# Antibody variants against a Rhodococcus transcriptional regulator

The target is a bacterial transcriptional regulator family protein from Rhodococcus.

Target sequence: MSLYRDSADRVVAPLLRELHLVTGHVVHLGILDGKDVLYLEKVGGAAAPHLRTRVGTRIPARSSTIGKALLTAAPRPGVSFGTCVTGFGCIGARVGSLGGAEVGLSVSGPMDRLKFDQRHAAPVRMAAAAIAHYFDLTGAAGPRT

Starting antibody Fv, numbered sequentially along each chain: VH: QVQLQESGPGLVKPSETLSLTCTVSGFSIDRDFWHWVRQAPGKGLEWLGVILNPERIFYNTPFTSRLTISVDTSKNQFSLKLSSVTAADTAVYYCARDNELGFDHWGQGTLVTVSS VL: EIVLTQSPDFQSVTPKEKVTITCRASQSVGIFLHWYQQKPDQSPKLLIKHIAFLQSGIPSRFSGSGSGTDFTLTINSLEAEDAATYYCQQGFLSRSTFGQGTKLEIK

Predicted complex (target, then binder):
Amino acid sequence: MSLYRDSADRVVAPLLRELHLVTGHVVHLGILDGKDVLYLEKVGGAAAPHLRTRVGTRIPARSSTIGKALLTAAPRPGVSFGTCVTGFGCIGARVGSLGGAEVGLSVSGPMDRLKFDQRHAAPVRMAAAAIAHYFDLTGAAGPRT
Amino acid sequence: QVQLQESGPGLVKPSETLSLTCTVSGFSIDRDFWHWVRQAPGKGLEWLGVILNPERIFYNTPFTSRLTISVDTSKNQFSLKLSSVTAADTAVYYCARDNELGFDHWGQGTLVTVSS
Amino acid sequence: EIVLTQSPDFQSVTPKEKVTITCRASQSVGIFLHWYQQKPDQSPKLLIKHIAFLQSGIPSRFSGSGSGTDFTLTINSLEAEDAATYYCQQGFLSRSTFGQGTKLEIK
């Protein structure tokens, strides 16, 4: 069984699209692979054409908002905040395991509309929890770390 | 401990505006999503709307022209206004917190009667 | 636009029986299906979230199952305190709907 089932796209992708529609921000799903985050999904990229992230590419975990959320030993509210490029903010959250590897979720958008507070973080946390439940419900999570 | 409490007038005249406030204690209103739900006497639950943040508010379709949901973070409160009420709007009104895509905390509910 | 239809509307049940309540959605709701219990003159109480995940503090005799459009709440070995009205609910980050309710009474 692959780490990412073909049918998982039928639940995860619509969920990420809803997160994009609700927040208006670019959504990323990434998996921790060694010291890097590998992007698994991107939704709403047309809203931020300057954000040149691509599915299947890598970014150092310690320099990404997803990676910061995943590398923190004891994340406080379960989210991390950061800047992606000048004028753009990111809110990242830990999702859980997929095939034993840690998965993270983020939204990215202009800082005049994406504030670093709990209300703007809430959709990200709720989406992360839903994806985690989906992984658990289908058995896709694998052994927990 | 998170607690929600609805408050407002229990009697509203037809054609007027029903106005309710939900006061949240034990948790900051800046977290999670906040819903209004109502229940007419002897009937089921009817979802009215949710506030995600001031720029993202969703209303149940029949109420889009009459319903306003707002938040006051300084008072840790969110509110409901329903204009042009009729007897059909008589119900118990609940506020609720949505934490993990379910409504895990509810207020006690407040009965609002629309009558002359 | 998504309609949730529960069955049955009403059921009179004997203690210790297994009780099954169904919820059918007019279109797929994915995993965004939740169950609530409401006792007379009380607020609704979340029982199960995301089809099958039991809310903290809810007895293990409650369980949920289903997928797509067809969902089931099961009460194994019903207790007298389970006399209530049960609702299914769907929604994610946006508009939500409730089923019409299923009332359980104890014989």

Every structure and binding effect here is computed rather than measured.

## The VH and VL loops at either end of the site

Q: VH L52 rests against target V22 and forms a backbone hydrogen bond with target R119. What does VH L52F do?

A: Predicted affinity is lower, so the starting design remains the baseline. The mutant cannot be placed reliably on the target, leaving the cause uncertain.

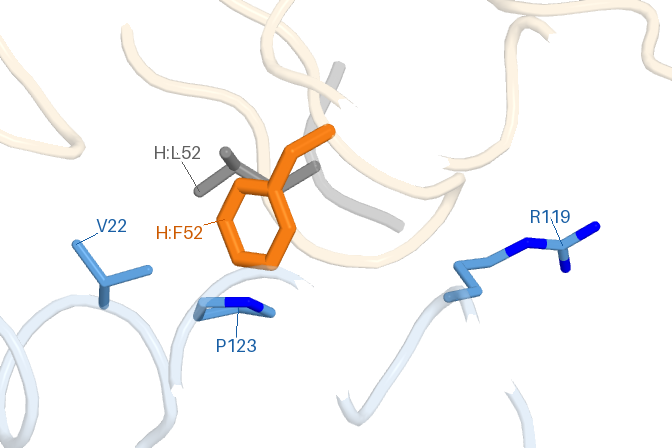
VH L52F near target V22, R119 and P123, with the old side chain gray, the new one orange and target residues blue. The close-ups each come from a single predicted structure, whose polar contacts are dashed; the description keeps to bonds found in a majority of the models.

Q: VH L52H puts a more polar ring in place of the same leucine beside target V22. How does it compare?

A: It also scores below the baseline, with no dependable pose. Both results suggest that leucine suits this position better than a ring in the starting design.

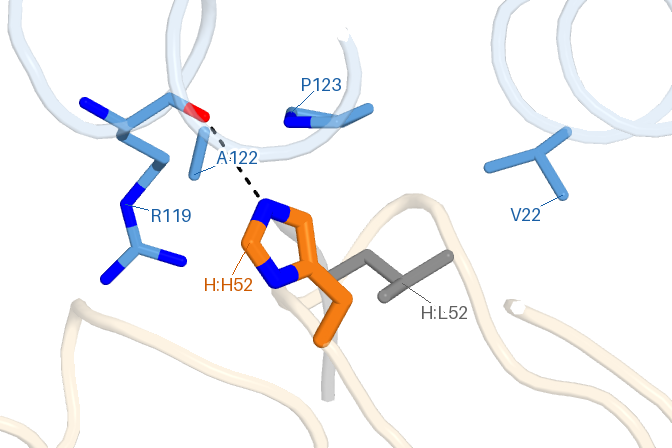
VH L52H with target V22, R119, A122 and P123.

Q: VL F53 lies against target H133 and L137. What follows from VL F53N?

A: The modelled interface deteriorates. The new contacts are uncertain, but a small amide probably cannot cover these target side chains as a phenyl ring does.

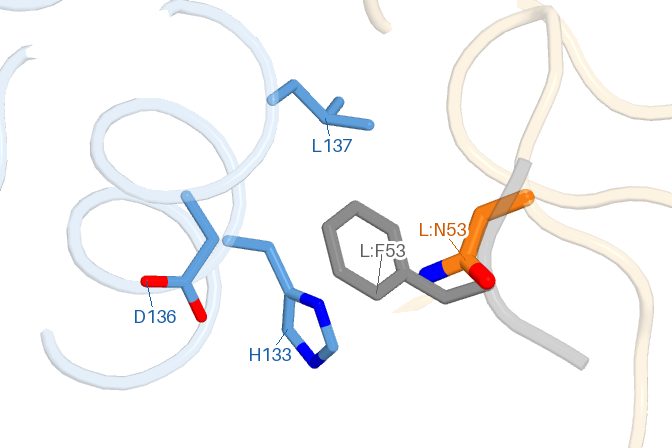
VL F53N with target H133, D136 and L137.

Q: VH D30 touches target R119, and their backbones share a hydrogen bond. How does VH D30Q fare?

A: Predicted affinity is lower. No trustworthy pose emerges to show whether the lost charge or the extra length matters.

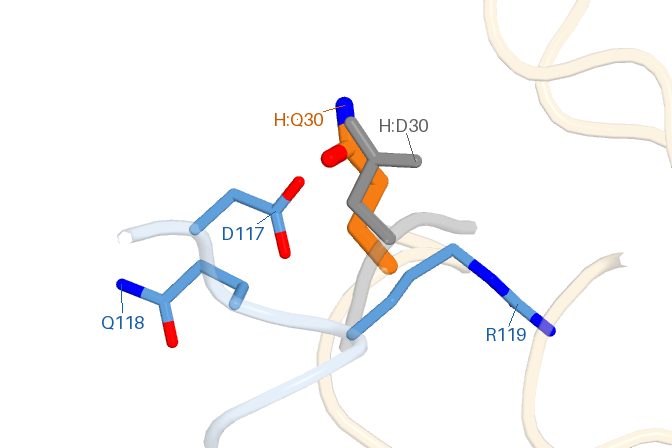
VH D30Q beside target D117, Q118 and R119.

## Around target M126 and R119

Q: VH F33 covers target A122, P123 and M126. What is the effect of VH F33E?

A: This mutant scores far below the baseline. Its placement is unresolved, but glutamate would plausibly sacrifice nonpolar packing and bring a charge onto a patch with nothing to offset it.

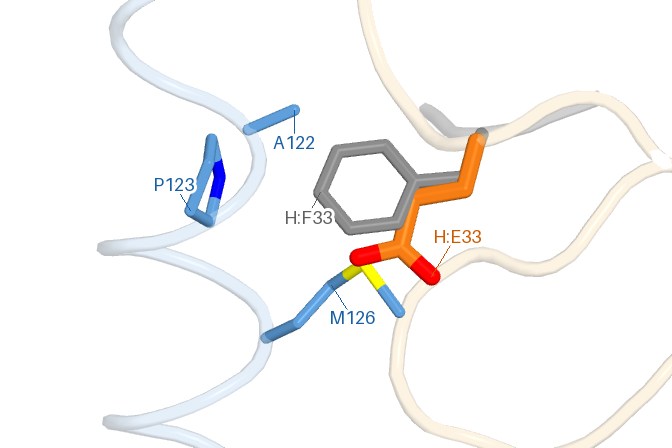
VH F33E laid onto the earlier design's pose, with target A122, P123 and M126.

Q: VH L101, in CDR-H3, only grazes target M126. What happens with VH L101G?

A: Predicted affinity is much higher, and the mutant becomes the baseline. The glycine makes no lasting target contact. Elsewhere, VH D32 gains a backbone hydrogen bond to target R119, VH F33 reaches that arginine, and VL I51 meets target L137. VH D30 loses its backbone-to-backbone bond with target R119, VH N53 loses its packing there, and VL F92 leaves target L15. Removing bulk or freeing the loop backbone may let the neighbouring loops settle more favorably.

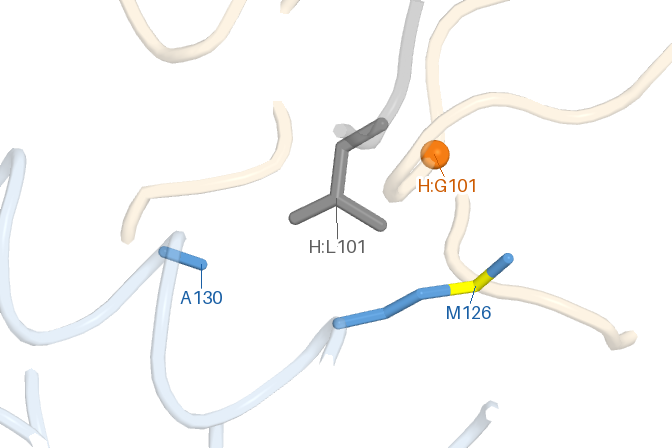
VH L101G with target M126 and A130.

Q: VH D30 still has a hydrogen bond to target R119 involving backbone. What does VH D30N change?

A: The modelled interface deteriorates. The asparagine keeps that bond, but the pose shifts. VH F58 meets target L21, VH E100 forms a salt bridge with target R125, and VL F32 reaches target M126. Meanwhile VH D32 loses its bond to target R119, and VH F33 leaves target R119 and A122. Since both neutral amides rank lower, the aspartate's charge may help position this loop near the target arginine.

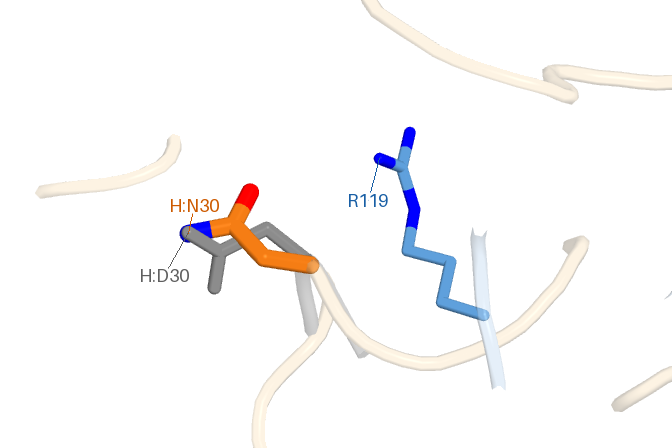
VH D30N beside target R119, with the old binder laid onto the new pose.

Q: VH D98 makes only marginal contact with target M126. Where does VH D98T rank?

A: It scores above the baseline and is carried forward with VH L101G. The threonine packs against target M126. VL F92 regains target L15, while VL L93 adds contact with target L19 and a backbone hydrogen bond to target E18. A neutral side chain bearing a methyl group is probably a better neighbour for methionine than a carboxylate is.

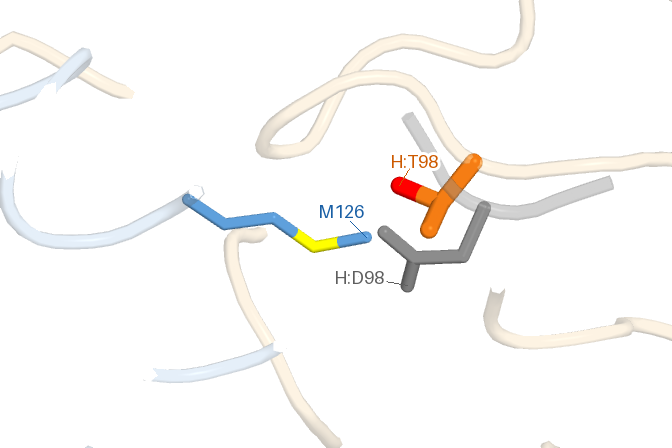
VH D98T beside target M126.

Q: VH D32 also brushes target M126. What results from VH D32V?

A: Predicted affinity is far lower, so the aspartate stays. The valine does pack against target M126, and VL I31 reaches target V11, but VH T98 loses its hold on the methionine. Valine may displace a more useful contact, or the aspartate may support the shape of CDR-H1.

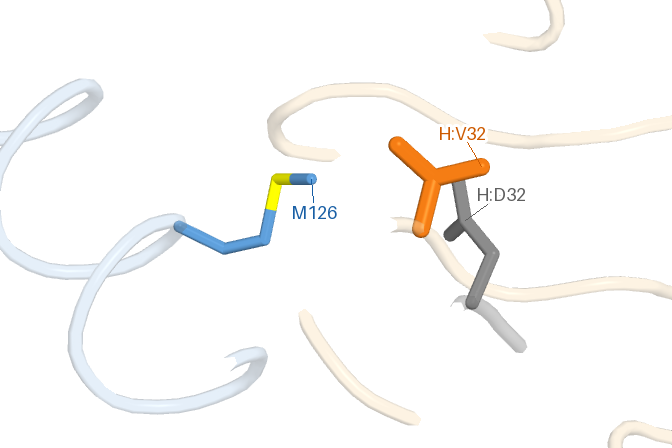
VH D32V beside target M126.

## Target L15 to V22 and the neighbouring helix

Q: VL F32 sits against target L15 and A130. How does the design respond to VL F32N?

A: The modelled interface improves, and this replacement joins the baseline. The asparagine scarcely reaches either target residue. Instead, VL I31 takes up contact with target L15 and framework residue VL K49 meets target H133, although VH L52 leaves target V22. The smaller side chain may allow nearby VL residues to fit more closely.

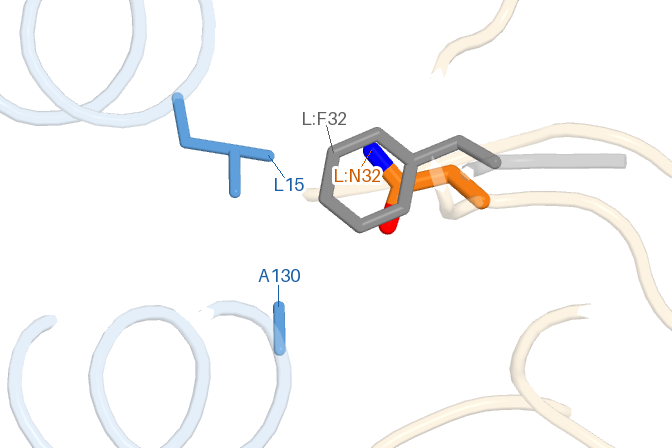
VL F32N with target L15 and A130.

Q: VH L52 now rests on target P123. What does VH L52F do in this setting?

A: Predicted affinity is essentially unchanged, and leucine is retained. The ring spans target V22 and P123, while VH N53 trades packing on target R119 for a hydrogen bond to target H120. The same replacement ranks lower in the starting design, so the intervening changes may have made room for it.

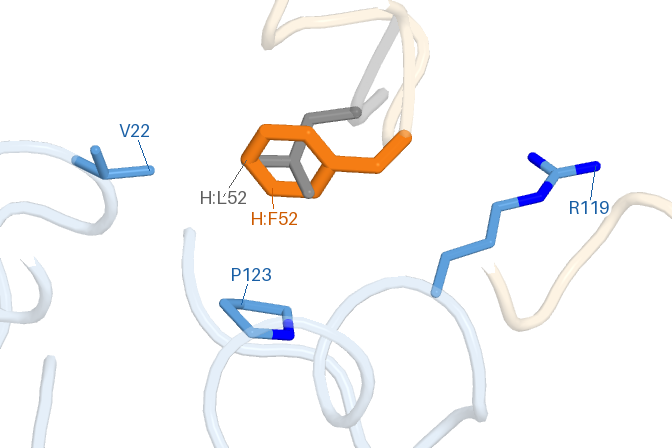
VH L52F with target V22, R119 and P123.

Q: VH N99 is barely within reach of target M126. What comes of VH N99L?

A: The mutant scores about level with the baseline and is not kept. Leucine likewise only skims the methionine, so its added nonpolar surface probably goes unused.

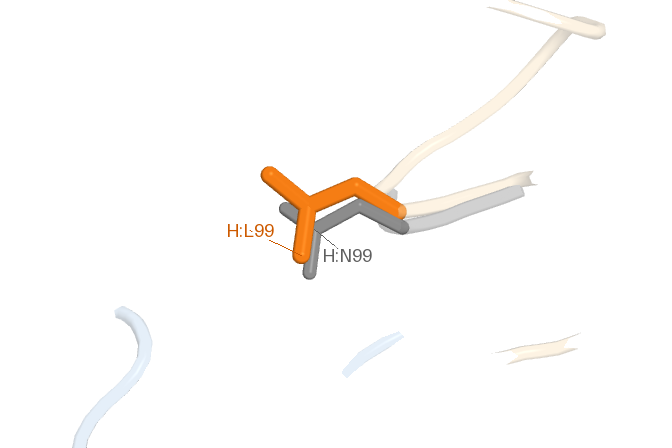
VH N99L, with no target residue close enough to be drawn.

Q: VL S94 hydrogen-bonds to target E18 through both side chain and backbone. How does VL S94Y compare?

A: Predicted affinity is lower. Tyrosine keeps the backbone bond and lies against target E18, L21 and V22, but the side-chain bond disappears. VH L52 regains target V22, VH R56 bonds to the backbone of target L21, and VL I31 leaves target A130. The added contacts apparently do not repay the loss of a well-placed serine hydroxyl.

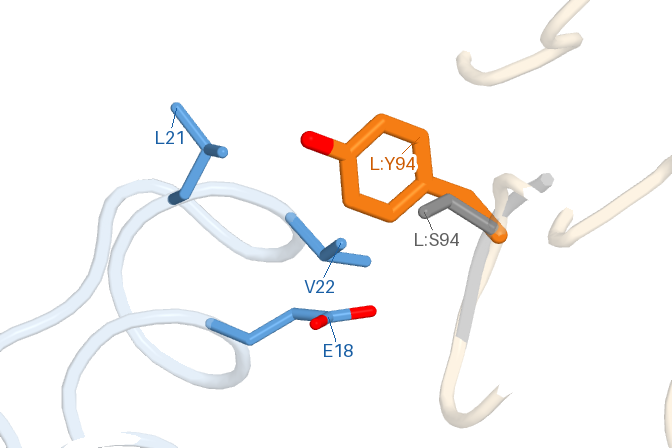
VL S94Y with target E18, L21 and V22.

Q: VH L52I changes the branching of the leucine that touches target P123. What is the outcome?

A: The modelled interface holds steady, and the baseline stands. Isoleucine makes the same contact, which suggests that either aliphatic shape fits.

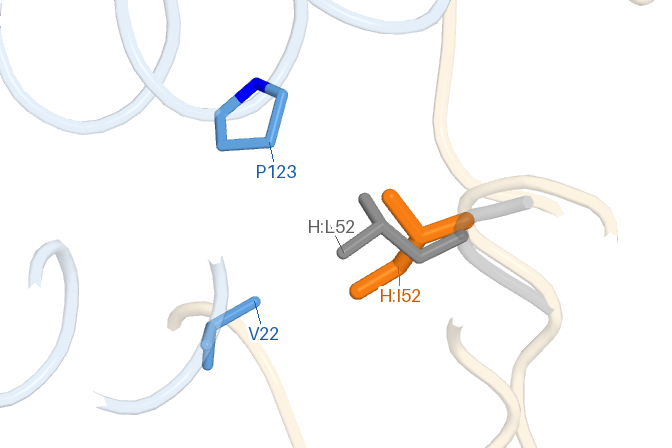
VH L52I with target V22 and P123.

Q: VL F92 nestles among target L15, E18, M126 and A127. What does VL F92R do?

A: It scores below the baseline and is set aside. Arginine packs against target E18 and forms a salt bridge with it, but no longer covers target L15, M126 or A127. The charge pair is probably worth less than a ring bridging nonpolar side chains on both helices.

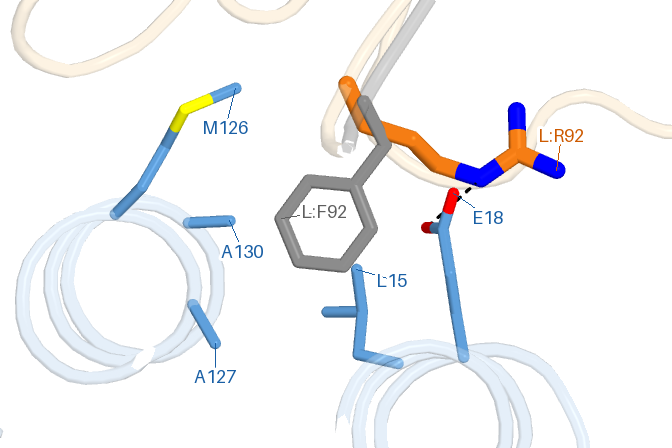
VL F92R with target L15, E18, M126, A127 and A130.

## The interface as a whole

The best design combines VH D98T/L101G with VL F32N, and its predicted affinity is far higher than that of the start.

Final sequence: VH: QVQLQESGPGLVKPSETLSLTCTVSGFSIDRDFWHWVRQAPGKGLEWLGVILNPERIFYNTPFTSRLTISVDTSKNQFSLKLSSVTAADTAVYYCARTNEGGFDHWGQGTLVTVSS VL: EIVLTQSPDFQSVTPKEKVTITCRASQSVGINLHWYQQKPDQSPKLLIKHIAFLQSGIPSRFSGSGSGTDFTLTINSLEAEDAATYYCQQGFLSRSTFGQGTKLEIK

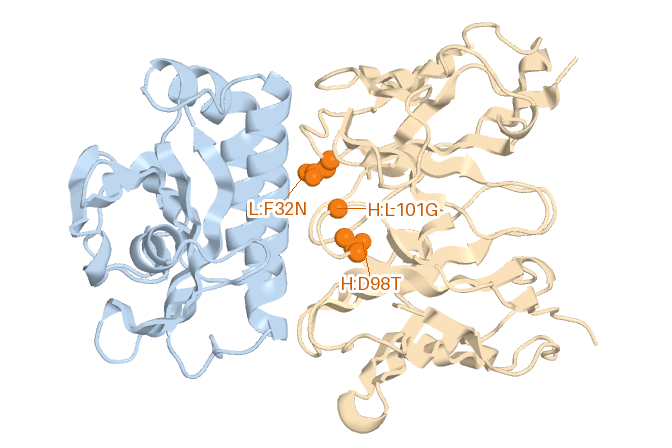
The final complex, with the target pale blue, the binder pale orange and side chains that differ from the start as orange spheres.

The predictions favor nonpolar cover for the target's helices. VH F33 lies over target A122, P123 and M126, VL F92 bridges target L15 and A127, and VL F53 covers target H133 and L137. The polar or charged replacement tried at each of these rings lowers predicted affinity. Target M126 is also met by VL L93, which is not varied, and by VH position 98, where threonine is preferred to aspartate.

Around this core, the models favor particular polar residues: VL S94 for hydrogen bonding to target E18, VH D30 beside target R119, and aspartate over valine at VH position 32. Smaller side chains are preferred at VH position 101 and VL position 32, probably because they let their neighbours fit. VH position 52 accepts leucine, isoleucine or phenylalanine in the final design, and VH position 99 accepts asparagine or leucine.

The predictions argue against putting charge on the nonpolar patches, neutralizing the CDR-H1 aspartates, or adding a contact at the expense of an established hydrogen bond or a neighbour's packing.